The starting design was a 70-residue minibinder whose three helices lay against a largely helical patch of a DUF4303 domain-containing protein from Actinosynnema.

Starting design: SRNSIRGKEAVKRLKKLIRDEGKQIAKDFIEIYYNTVEEYEAKGIKLTDDELLEIAAEALEELIKERAKQ

Target: MDAVRSAWTDLRRAHREDWYYVTLTTSGEGERLALTAWSEQALARVGDEGVRWSYADSPYCAWGEEWLAGVRFPRGDPDATLEAAVEALAVLDAEGAFGAGARRASLLLAAEVMPPDHTNTARVLRLNRSSVVLERWLAEAAE

The two are predicted to dock like this:
């Protein structure tokens, strides 16, 4: 949680942009979490709407490794790692780290396993509320 | 306790249905799902992850029933 807060705070300070996607990702082994975000400005600079929900294509992929590299999880249990990620994002959300009102409704929180599967969608439904950005994510993102 | 198997299967079917029939499915599902979640929250009920998955399964069933009547 503290590592995620530090990384997100640093990203927001370094880049004052309109964030629409903030995700924590893990590999199939589940040992580490990486923070990635997308802003409308970053997406416009990349110039490819096809990568709107692709954490790997973000110029801010794996931001804040200086804080997140020190956080380790037991190998072989990515589901437990992603539940810890959901908890961290939910606590930060309750603290207002992702904004409120219209700002929060324009941003999607996620916790993803790679390669993607339907559990990514289940976590997104838990982390977010009804919004146009959620409708869009459900329609456009891979599983 | 055990995660809702019914709910996990419903989420999988939802993504397939969106791919097969279009993005209006996503909008309709969200309306049903969050209306139900908000009703429980308005009553002061805290929902567990398994209960949220069951609500997702029920929302998908409702969506399918409504579409079958058209």
């Amino acid at each position: 949680m503290d590592a995620v807060r530090s990384a997100w705070t640093d990203l927001r300070r370094a880049h004052r942009e309109d964030w629409y996607y903030v995700t924590l990702t893990t590999s199939g082994e589940g040992e580490r979490l990486a923070l990635t975000a997308w802003s409308e400005q970053a997406l416009a600079r990349v110039g490819d709407e096809g990568v709107r929900w692709s954490y790997a294509d973000s110029p801010y992929c794996a931001w804040g490794e200086e804080w997140l590299a020190g956080v380790r999880f037991p190998r072989g249990d990515p589901d437990a790692t992603l539940e810890a990620a959901v908890e961290a994002l939910a606590v930060l959300d309750a603290e207002g780290a992702f904004g409120a009102g219209a700002r929060r409704a324009s941003l999607l929180l996620a916790a993803e396993v790679m390669p993607p599967d339907h559990t990514n969608t289940a976590r997104v439904l838990r982390l977010n509320r009804s919004s146009v950005v959620l409708e869009r994510w459900l329609a456009e993102a891979a599983e | 306790s055990r995660n809702s198997i019914r709910g996990k299967e419903a989420v999988k079917r939802l993504k397939k249905l969106i791919r097969d029939e279009g993005k209006q499915i996503a909008k309709d599902f969200i309306e049903i799902y969050y209306n139900t979640v908000e009703e429980y929250e308005a009553k002061g009920i805290k929902l567990t992850d398994d209960e949220l998955l069951e609500i997702a399964a029920e929302a998908l069933e409702e969506l399918i029933k409504e579409r079958a009547k058209q």

Every structure and binding verdict here came from computation, and none from experiment.

On the binder's first helix, Val11 and Lys12 rested against target His118, and Ile18 against target Leu138 and Ala139. Binder Lys15 hydrogen-bonded to the target backbone at Leu138 and Ala141, while Arg19 formed a salt bridge with target Glu143. On the second helix, Ala26 and Ile30 met target Leu138, and Glu41 paired with target Arg129. Binder Tyr34 lay along the target's Asn128–Ser130 loop and hydrogen-bonded to the backbone of Leu125 and Asn128. From the third helix, Asp49 paired with target Arg126.

Each step mutated the parent, meaning the best design so far. In what follows, residues numbered up to 70 are the binder's, and higher numbers are the target's.

## Step 1: positions 12, 26 and 34

Lys12→Asn/Ala26→Gln/Tyr34→Leu was predicted to be strongly deleterious. The variant had no reliable placement on the target. Leucine could not supply the hydrogen bonds of Tyr34, and glutamine may have crowded target Leu138, but the effects could not be separated.

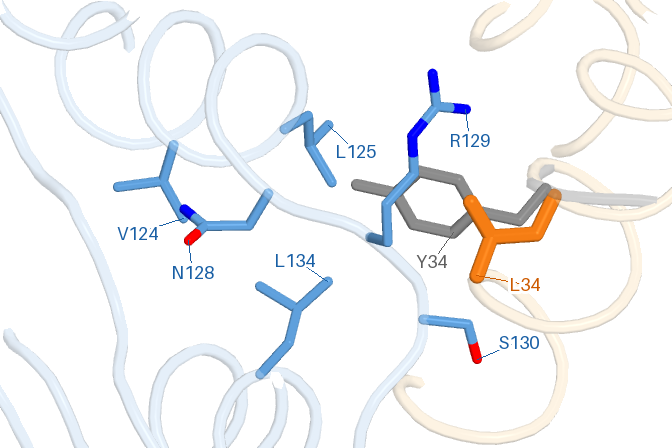
Tyr34→Leu laid onto the parent's pose near target Leu125 and Asn128, with the old side chain gray, the new one orange and target residues blue. The close-ups each come from a single predicted structure, whose polar contacts are dashed; the text goes by what most predictions agree on, which may be fewer bonds.

## Step 2: positions 12 and 34

With Lys12→Asn/Tyr34→Phe, computed binding went down. Phe34 still lay against the target loop but, lacking a hydroxyl, lost the backbone hydrogen bonds to Leu125 and Asn128. Asn12 only grazed target His118, where lysine had packed. Either loss could have contributed.

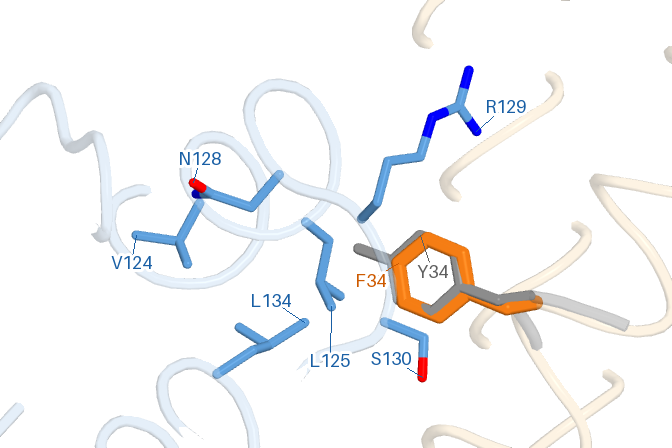
Tyr34→Phe beside target Leu125, Asn128, Arg129 and Leu134.

## Step 3: positions 19 and 26

Arg19→Glu/Ala26→Trp underperformed badly in silico. No convincing complex emerged. Glutamate put a negative charge where arginine had paired with target Glu143, and tryptophan may have been too large for the space alanine occupied beside target Leu138.

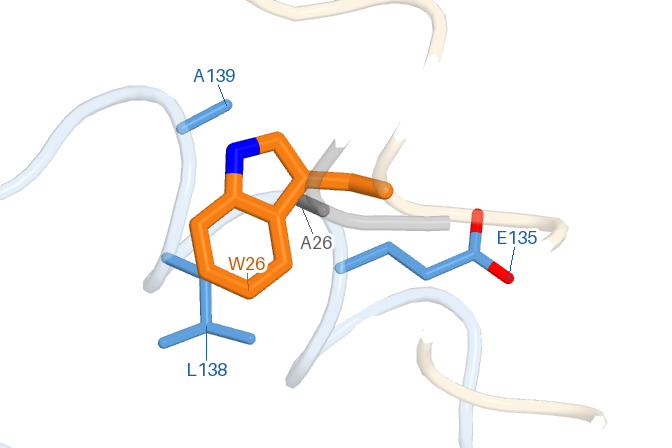
Ala26→Trp laid onto the parent's pose, with target Glu135, Leu138 and Ala139.

## Step 4: positions 18, 26 and 34

The Ile18→Phe/Ala26→Leu/Tyr34→Arg variant was expected to be a weaker binder. The binder shifted, with Leu26 reaching target Ser130 and Leu134 while Phe18 lost touch with Ala139. Arg34 hydrogen-bonded to the target backbone at Arg126 and Asn128, but it gave up tyrosine's packing and brought a positive charge close to Arg129. Backbone hydrogen bonds alone may therefore not have been enough at this position.

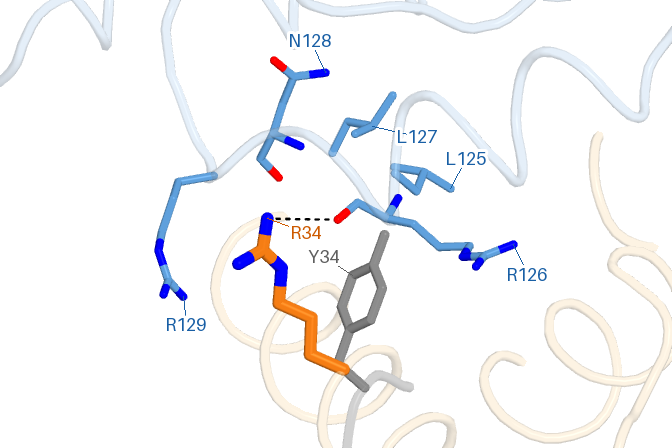
Tyr34→Arg near target Arg126, Asn128 and Arg129, with the parent laid onto the new pose.

## Step 5: positions 15, 30 and 34

Computed binding fell sharply with Lys15→Arg/Ile30→Thr/Tyr34→Arg. The binder's position became uncertain. Ile30 had lain against target Leu134 and Leu138, a nonpolar surface probably less suited to the smaller, polar threonine. The other mutations replaced both side chains that had hydrogen-bonded to the target backbone.

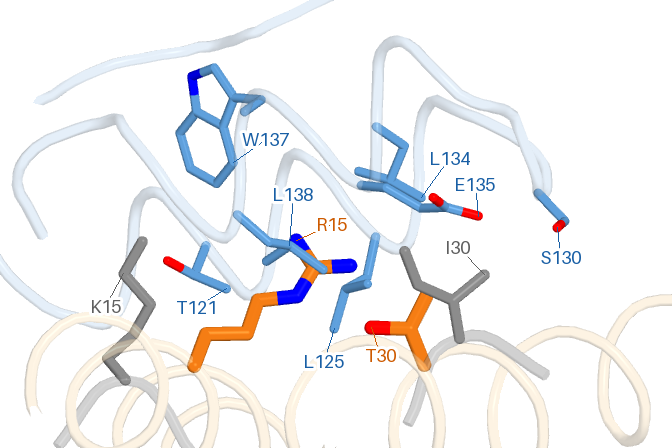
Lys15→Arg/Ile30→Thr laid onto the parent's pose, with target Thr121, Leu134 and Leu138.

## Step 6: positions 18 and 34

Ile18→Trp/Tyr34→Met was expected to give a much weaker binder. It could not be placed with confidence. Methionine had neither the ring nor the hydroxyl that tyrosine presented to the target loop, and tryptophan may have overfilled isoleucine's spot on target Leu138 and Ala139.

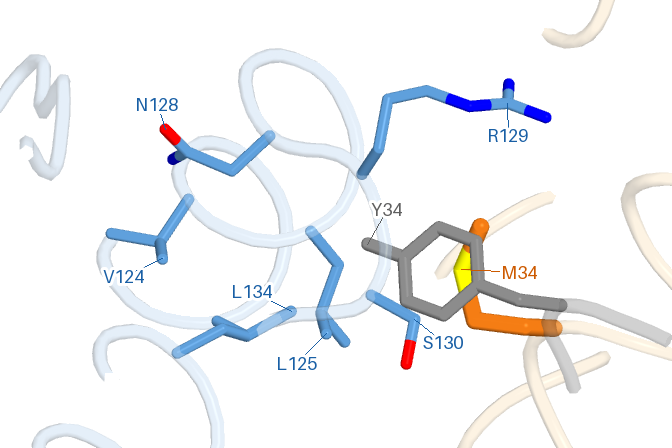
Tyr34→Met among target Leu125, Asn128, Ser130 and Leu134.

## Step 7: positions 15 and 18

The pair Lys15→Asp/Ile18→Ala was predicted to be highly deleterious. No dependable bound arrangement was found. Lysine's long side chain had donated hydrogen bonds to the target backbone, which a short, negatively charged aspartate could not do. Alanine probably also left target Leu138 and Ala139 less covered.

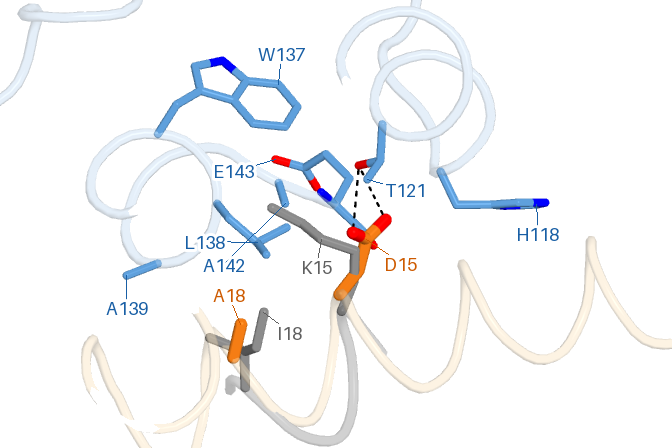
Lys15→Asp/Ile18→Ala with target Thr121, Leu138, Ala139 and Glu143.

## Step 8: positions 30, 33 and 56

Ile30→Leu/Tyr33→Phe/Ala56→Val outperformed the parent in silico and became the new parent. Phe33 packed against target Leu125, which Tyr33 had only brushed, and Val56 came into light contact with the same residue. Leu30 kept isoleucine's partners, including target Leu134 and Leu138.

The binder also shifted: Val11 and Lys12 left target His118, Val11 met Ala142 and Glu143, and Lys15 traded its backbone hydrogen bond at Leu138 for one at Ala142. Better nonpolar cover of target Leu125 was a plausible cause of the gain, though no single mutation could be credited.

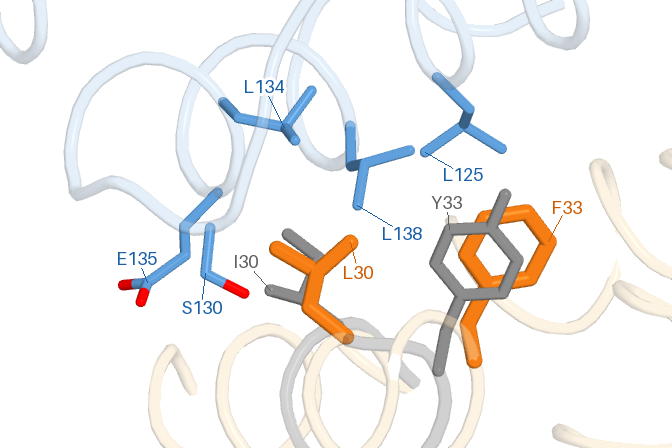
Ile30→Leu/Tyr33→Phe with target Leu125, Leu134 and Leu138.

## Step 9: positions 29, 33 and 53

Phe29→Arg/Phe33→Met/Leu53→Ile sent computed binding steeply down. The modelled complex was unreliable. In the parent, Phe29 had skimmed target Leu138, Phe33 had covered Leu125, and Leu53 had rested on His118 and Ala122. Removing two rings and adding a charge may have disturbed this packing or the binder's own core.

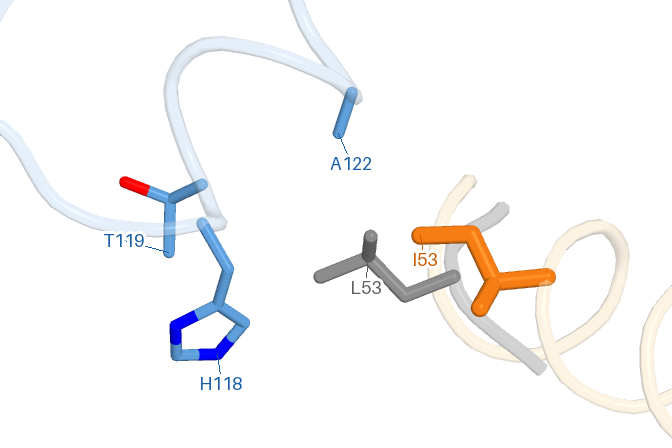
Leu53→Ile laid onto the parent's pose, with target His118, Thr119 and Ala122.

## Step 10: positions 8 and 34

A far weaker binder was expected from Lys8→Val/Tyr34→Glu. Its placement was unresolved. Glutamate, normally charged, could not donate a hydrogen bond as tyrosine could, and it was probably a poor neighbour for target Leu125 and Leu134. Valine may also have fallen short of target His118, which Lys8 had reached.

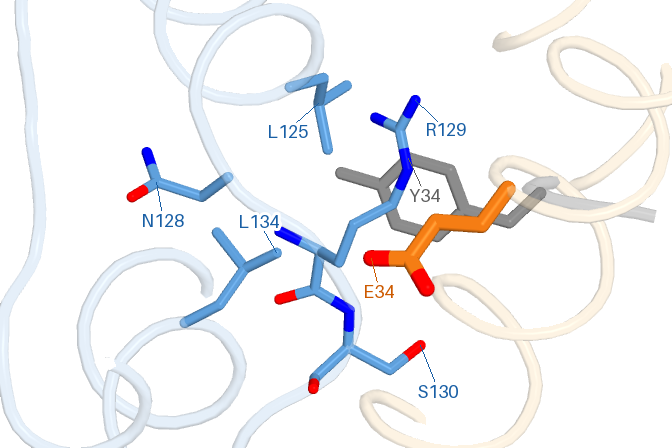
Tyr34→Glu laid onto the parent's pose, with target Leu125, Arg129 and Leu134.

## Step 11: positions 1 and 34

Ser1→Lys/Tyr34→Phe underperformed in silico. Phe34 stayed against target Arg129 and Leu134 but lost its contact with Leu125 and the backbone hydrogen bonds. Lys1 made no lasting contact, though Ser1 had only grazed target Asp79 and Thr119. Together with step 2, this pointed to the tyrosine hydroxyl as the likelier loss.

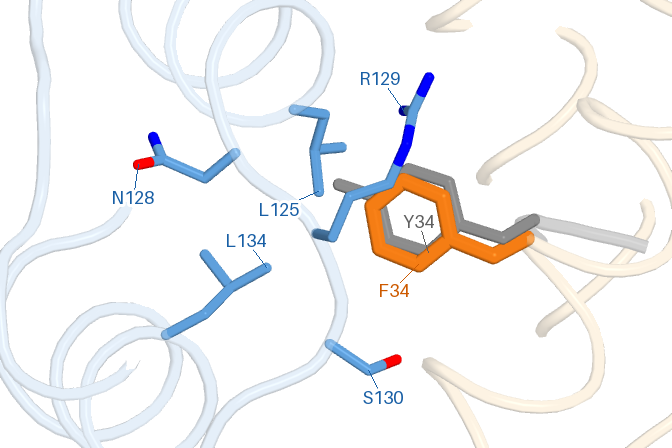
Tyr34→Phe with target Leu125, Asn128, Arg129 and Ser130.

## Step 12: positions 15, 33 and 34

Lys15→Glu/Phe33→Tyr/Tyr34→Asn was predicted to be severely deleterious. No clear binding geometry remained. Glutamate could not replace lysine's hydrogen bond to the backbone of target Ala142, and asparagine probably lacked the reach of Tyr34. Position 33 also reverted to a residue that had hardly met target Leu125.

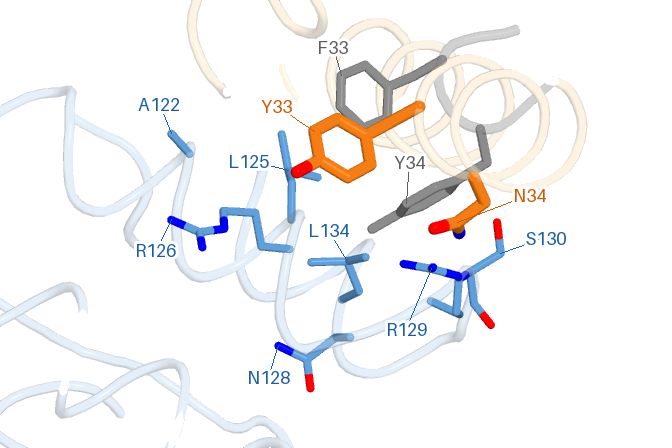
Phe33→Tyr/Tyr34→Asn laid onto the parent's pose, with target Leu125, Arg126 and Asn128.

## Step 13: positions 8, 15 and 30

After Lys8→Gln/Lys15→Val/Leu30→Ile, computed binding dropped a long way. The variant could not be positioned reliably, even with Tyr34 intact. Isoleucine at 30 had been accommodated in the starting design, so suspicion fell more on valine's inability to hydrogen-bond as Lys15 had, or on the change beside target His118 at position 8.

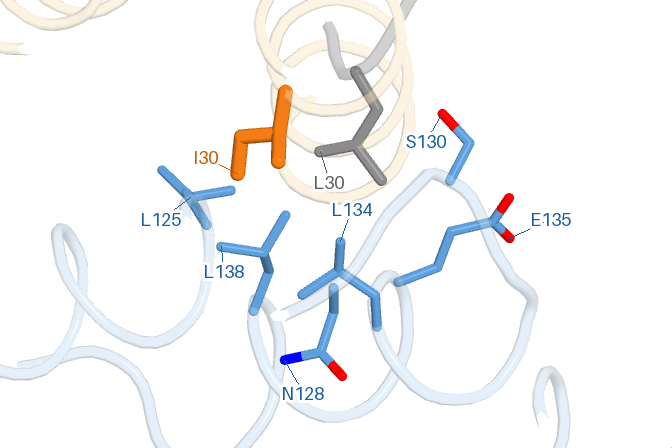
Leu30→Ile laid onto the parent's pose, with target Leu134, Glu135 and Leu138.

## Step 14: positions 33, 34 and 62

The Phe33→Tyr/Tyr34→Leu/Glu62→Lys variant underperformed by a wide margin in silico. It yielded no trustworthy complex. Glu62 had made no regular contact with the target, so the likelier cause was the change to the neighbouring rings on target Leu125, including the loss of Tyr34's hydrogen bonds.

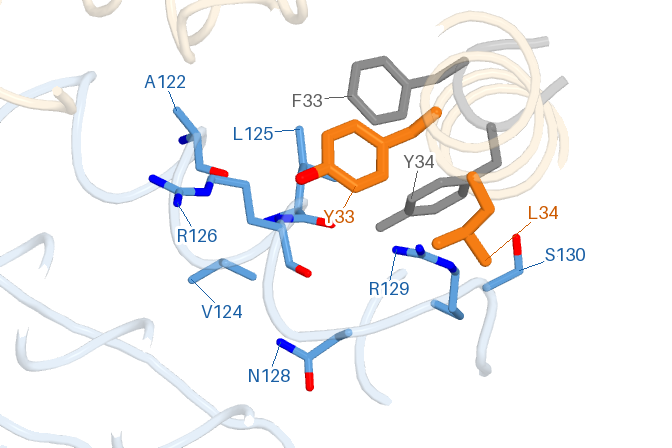
Phe33→Tyr/Tyr34→Leu laid onto the parent's pose, with target Leu125, Asn128 and Arg129.

## Step 15: positions 4 and 24

Ser4→Glu/Gln24→Glu was expected to make a much weaker binder. Where it would sit was unclear. Ser4 had only brushed target His118 and Gln24 had no consistent target partner, so the contacts did not explain this result.

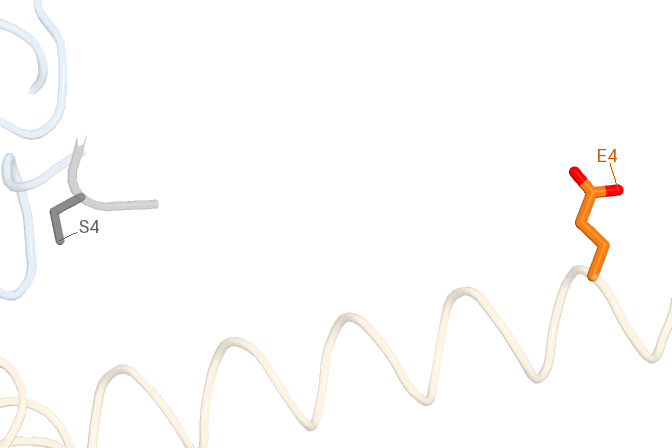
Ser4→Glu laid onto the parent's pose, with no target residue close enough to be drawn.

## Step 16: positions 19 and 52

Computed binding went up with Arg19→Lys/Leu52→Ile, and both mutations were carried forward. Leu52 had touched only target Arg126, whereas Ile52, branched closer to the backbone, also packed against Ala122 and Leu125. Neither arginine nor lysine at 19 held a steady target contact, making position 52 the more plausible contributor, although it was not tested alone.

Elsewhere, Val11 returned to target His118, and Lys15 gained a hydrogen bond to Thr121 while losing the one to Ala142. Binder Lys23 ended up near the similarly charged target Arg136.

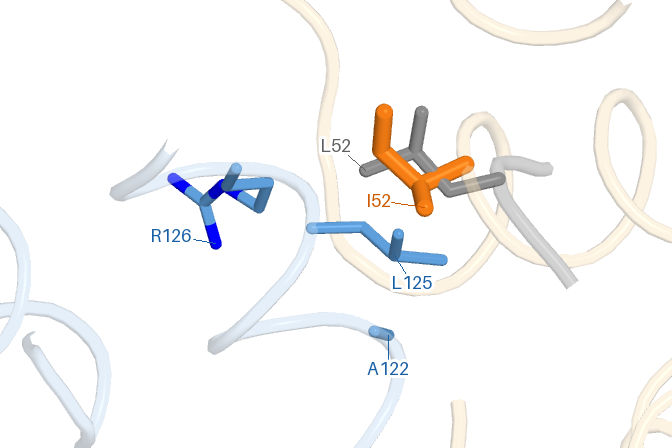
Leu52→Ile with target Ala122, Leu125 and Arg126.

## Step 17: positions 2, 41 and 53

Arg2→Leu/Glu41→Arg/Leu53→Trp was predicted to be roughly neutral, and the parent was kept. Leu2 gave up salt bridges to target Asp79 and Asp117. Arg41 replaced the salt bridge to target Arg129 with a close like charge, but hydrogen-bonded to the backbone of Arg126 and Asn128. Trp53 kept leucine's partners and added target Thr121. Along with some exchanged contacts on the first helix, these gains and losses may have cancelled.

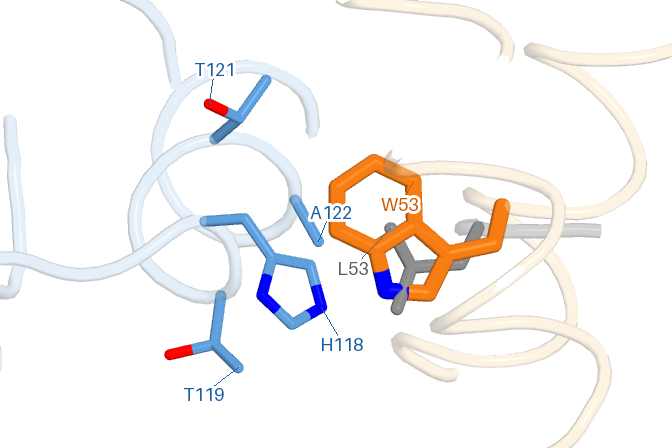
Leu53→Trp with target His118, Thr121 and Ala122.

## Step 18: positions 15 and 34

Lys15→Glu/Tyr34→Gly heavily underperformed the parent in silico. No credible placement was obtained. Lys15 had hydrogen-bonded to target Thr121 and the backbone of Glu143, an acidic residue likely to repel glutamate. Glycine removed the whole Tyr34 side chain and may also have loosened the helix.

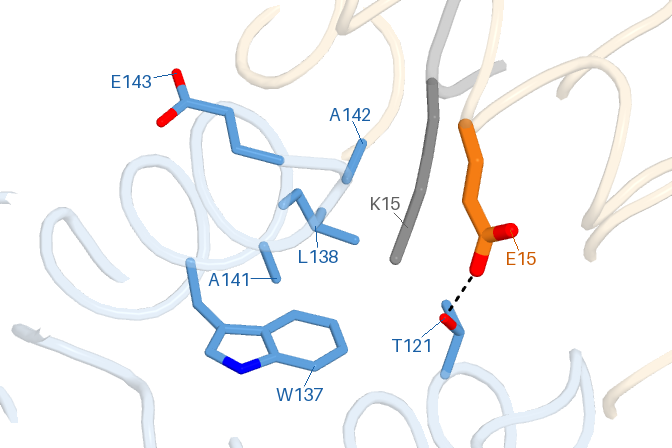
Lys15→Glu with target Thr121, Ala142 and Glu143.

## The final design

The best design came from step 16 and carried Arg19→Lys/Ile30→Leu/Tyr33→Phe/Leu52→Ile/Ala56→Val. It was expected to be a much stronger binder than the starting design, and its interface was modelled with confidence.

Final design: SRNSIRGKEAVKRLKKLIKDEGKQIAKDFLEIFYNTVEEYEAKGIKLTDDEILEIVAEALEELIKERAKQ

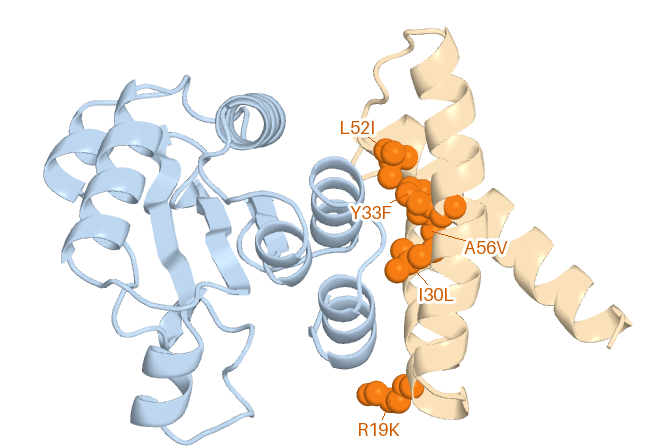
The whole final complex, with the target pale blue, the binder pale orange and side chains that differ from the start as orange spheres.

## What this target wants from a binder

The predictions favored nonpolar cover over target Ala122, Leu125, Leu134 and Leu138, supplied by aliphatic side chains at binder positions 18, 30, 52 and 53 and phenylalanine at 33. Both predicted improvements added packing on target Leu125.

They also favored two polar anchors. Tyrosine at 34 combined a ring for packing with a hydroxyl for the target backbone, and lysine at 15 offered a long hydrogen-bond donor near the target's C-terminal end. Every variant that replaced either had lower computed binding, though always with other mutations present. Around these, binder Arg2 paired with target Asp79 and Asp117, Glu41 with Arg129, and Asp49 with Arg123 and Arg126. The bridges from positions 2 and 41 appeared replaceable when other contacts were gained.

With the same caution about combined mutations, the predictions argued against replacing Tyr34, even with phenylalanine, or Lys15, even with arginine. They also disfavored larger residues at 26, aromatic residues or alanine at 18, polar or charged residues at 29 and 30, and, for no reason evident in the contacts, glutamates at 4 and 24 together.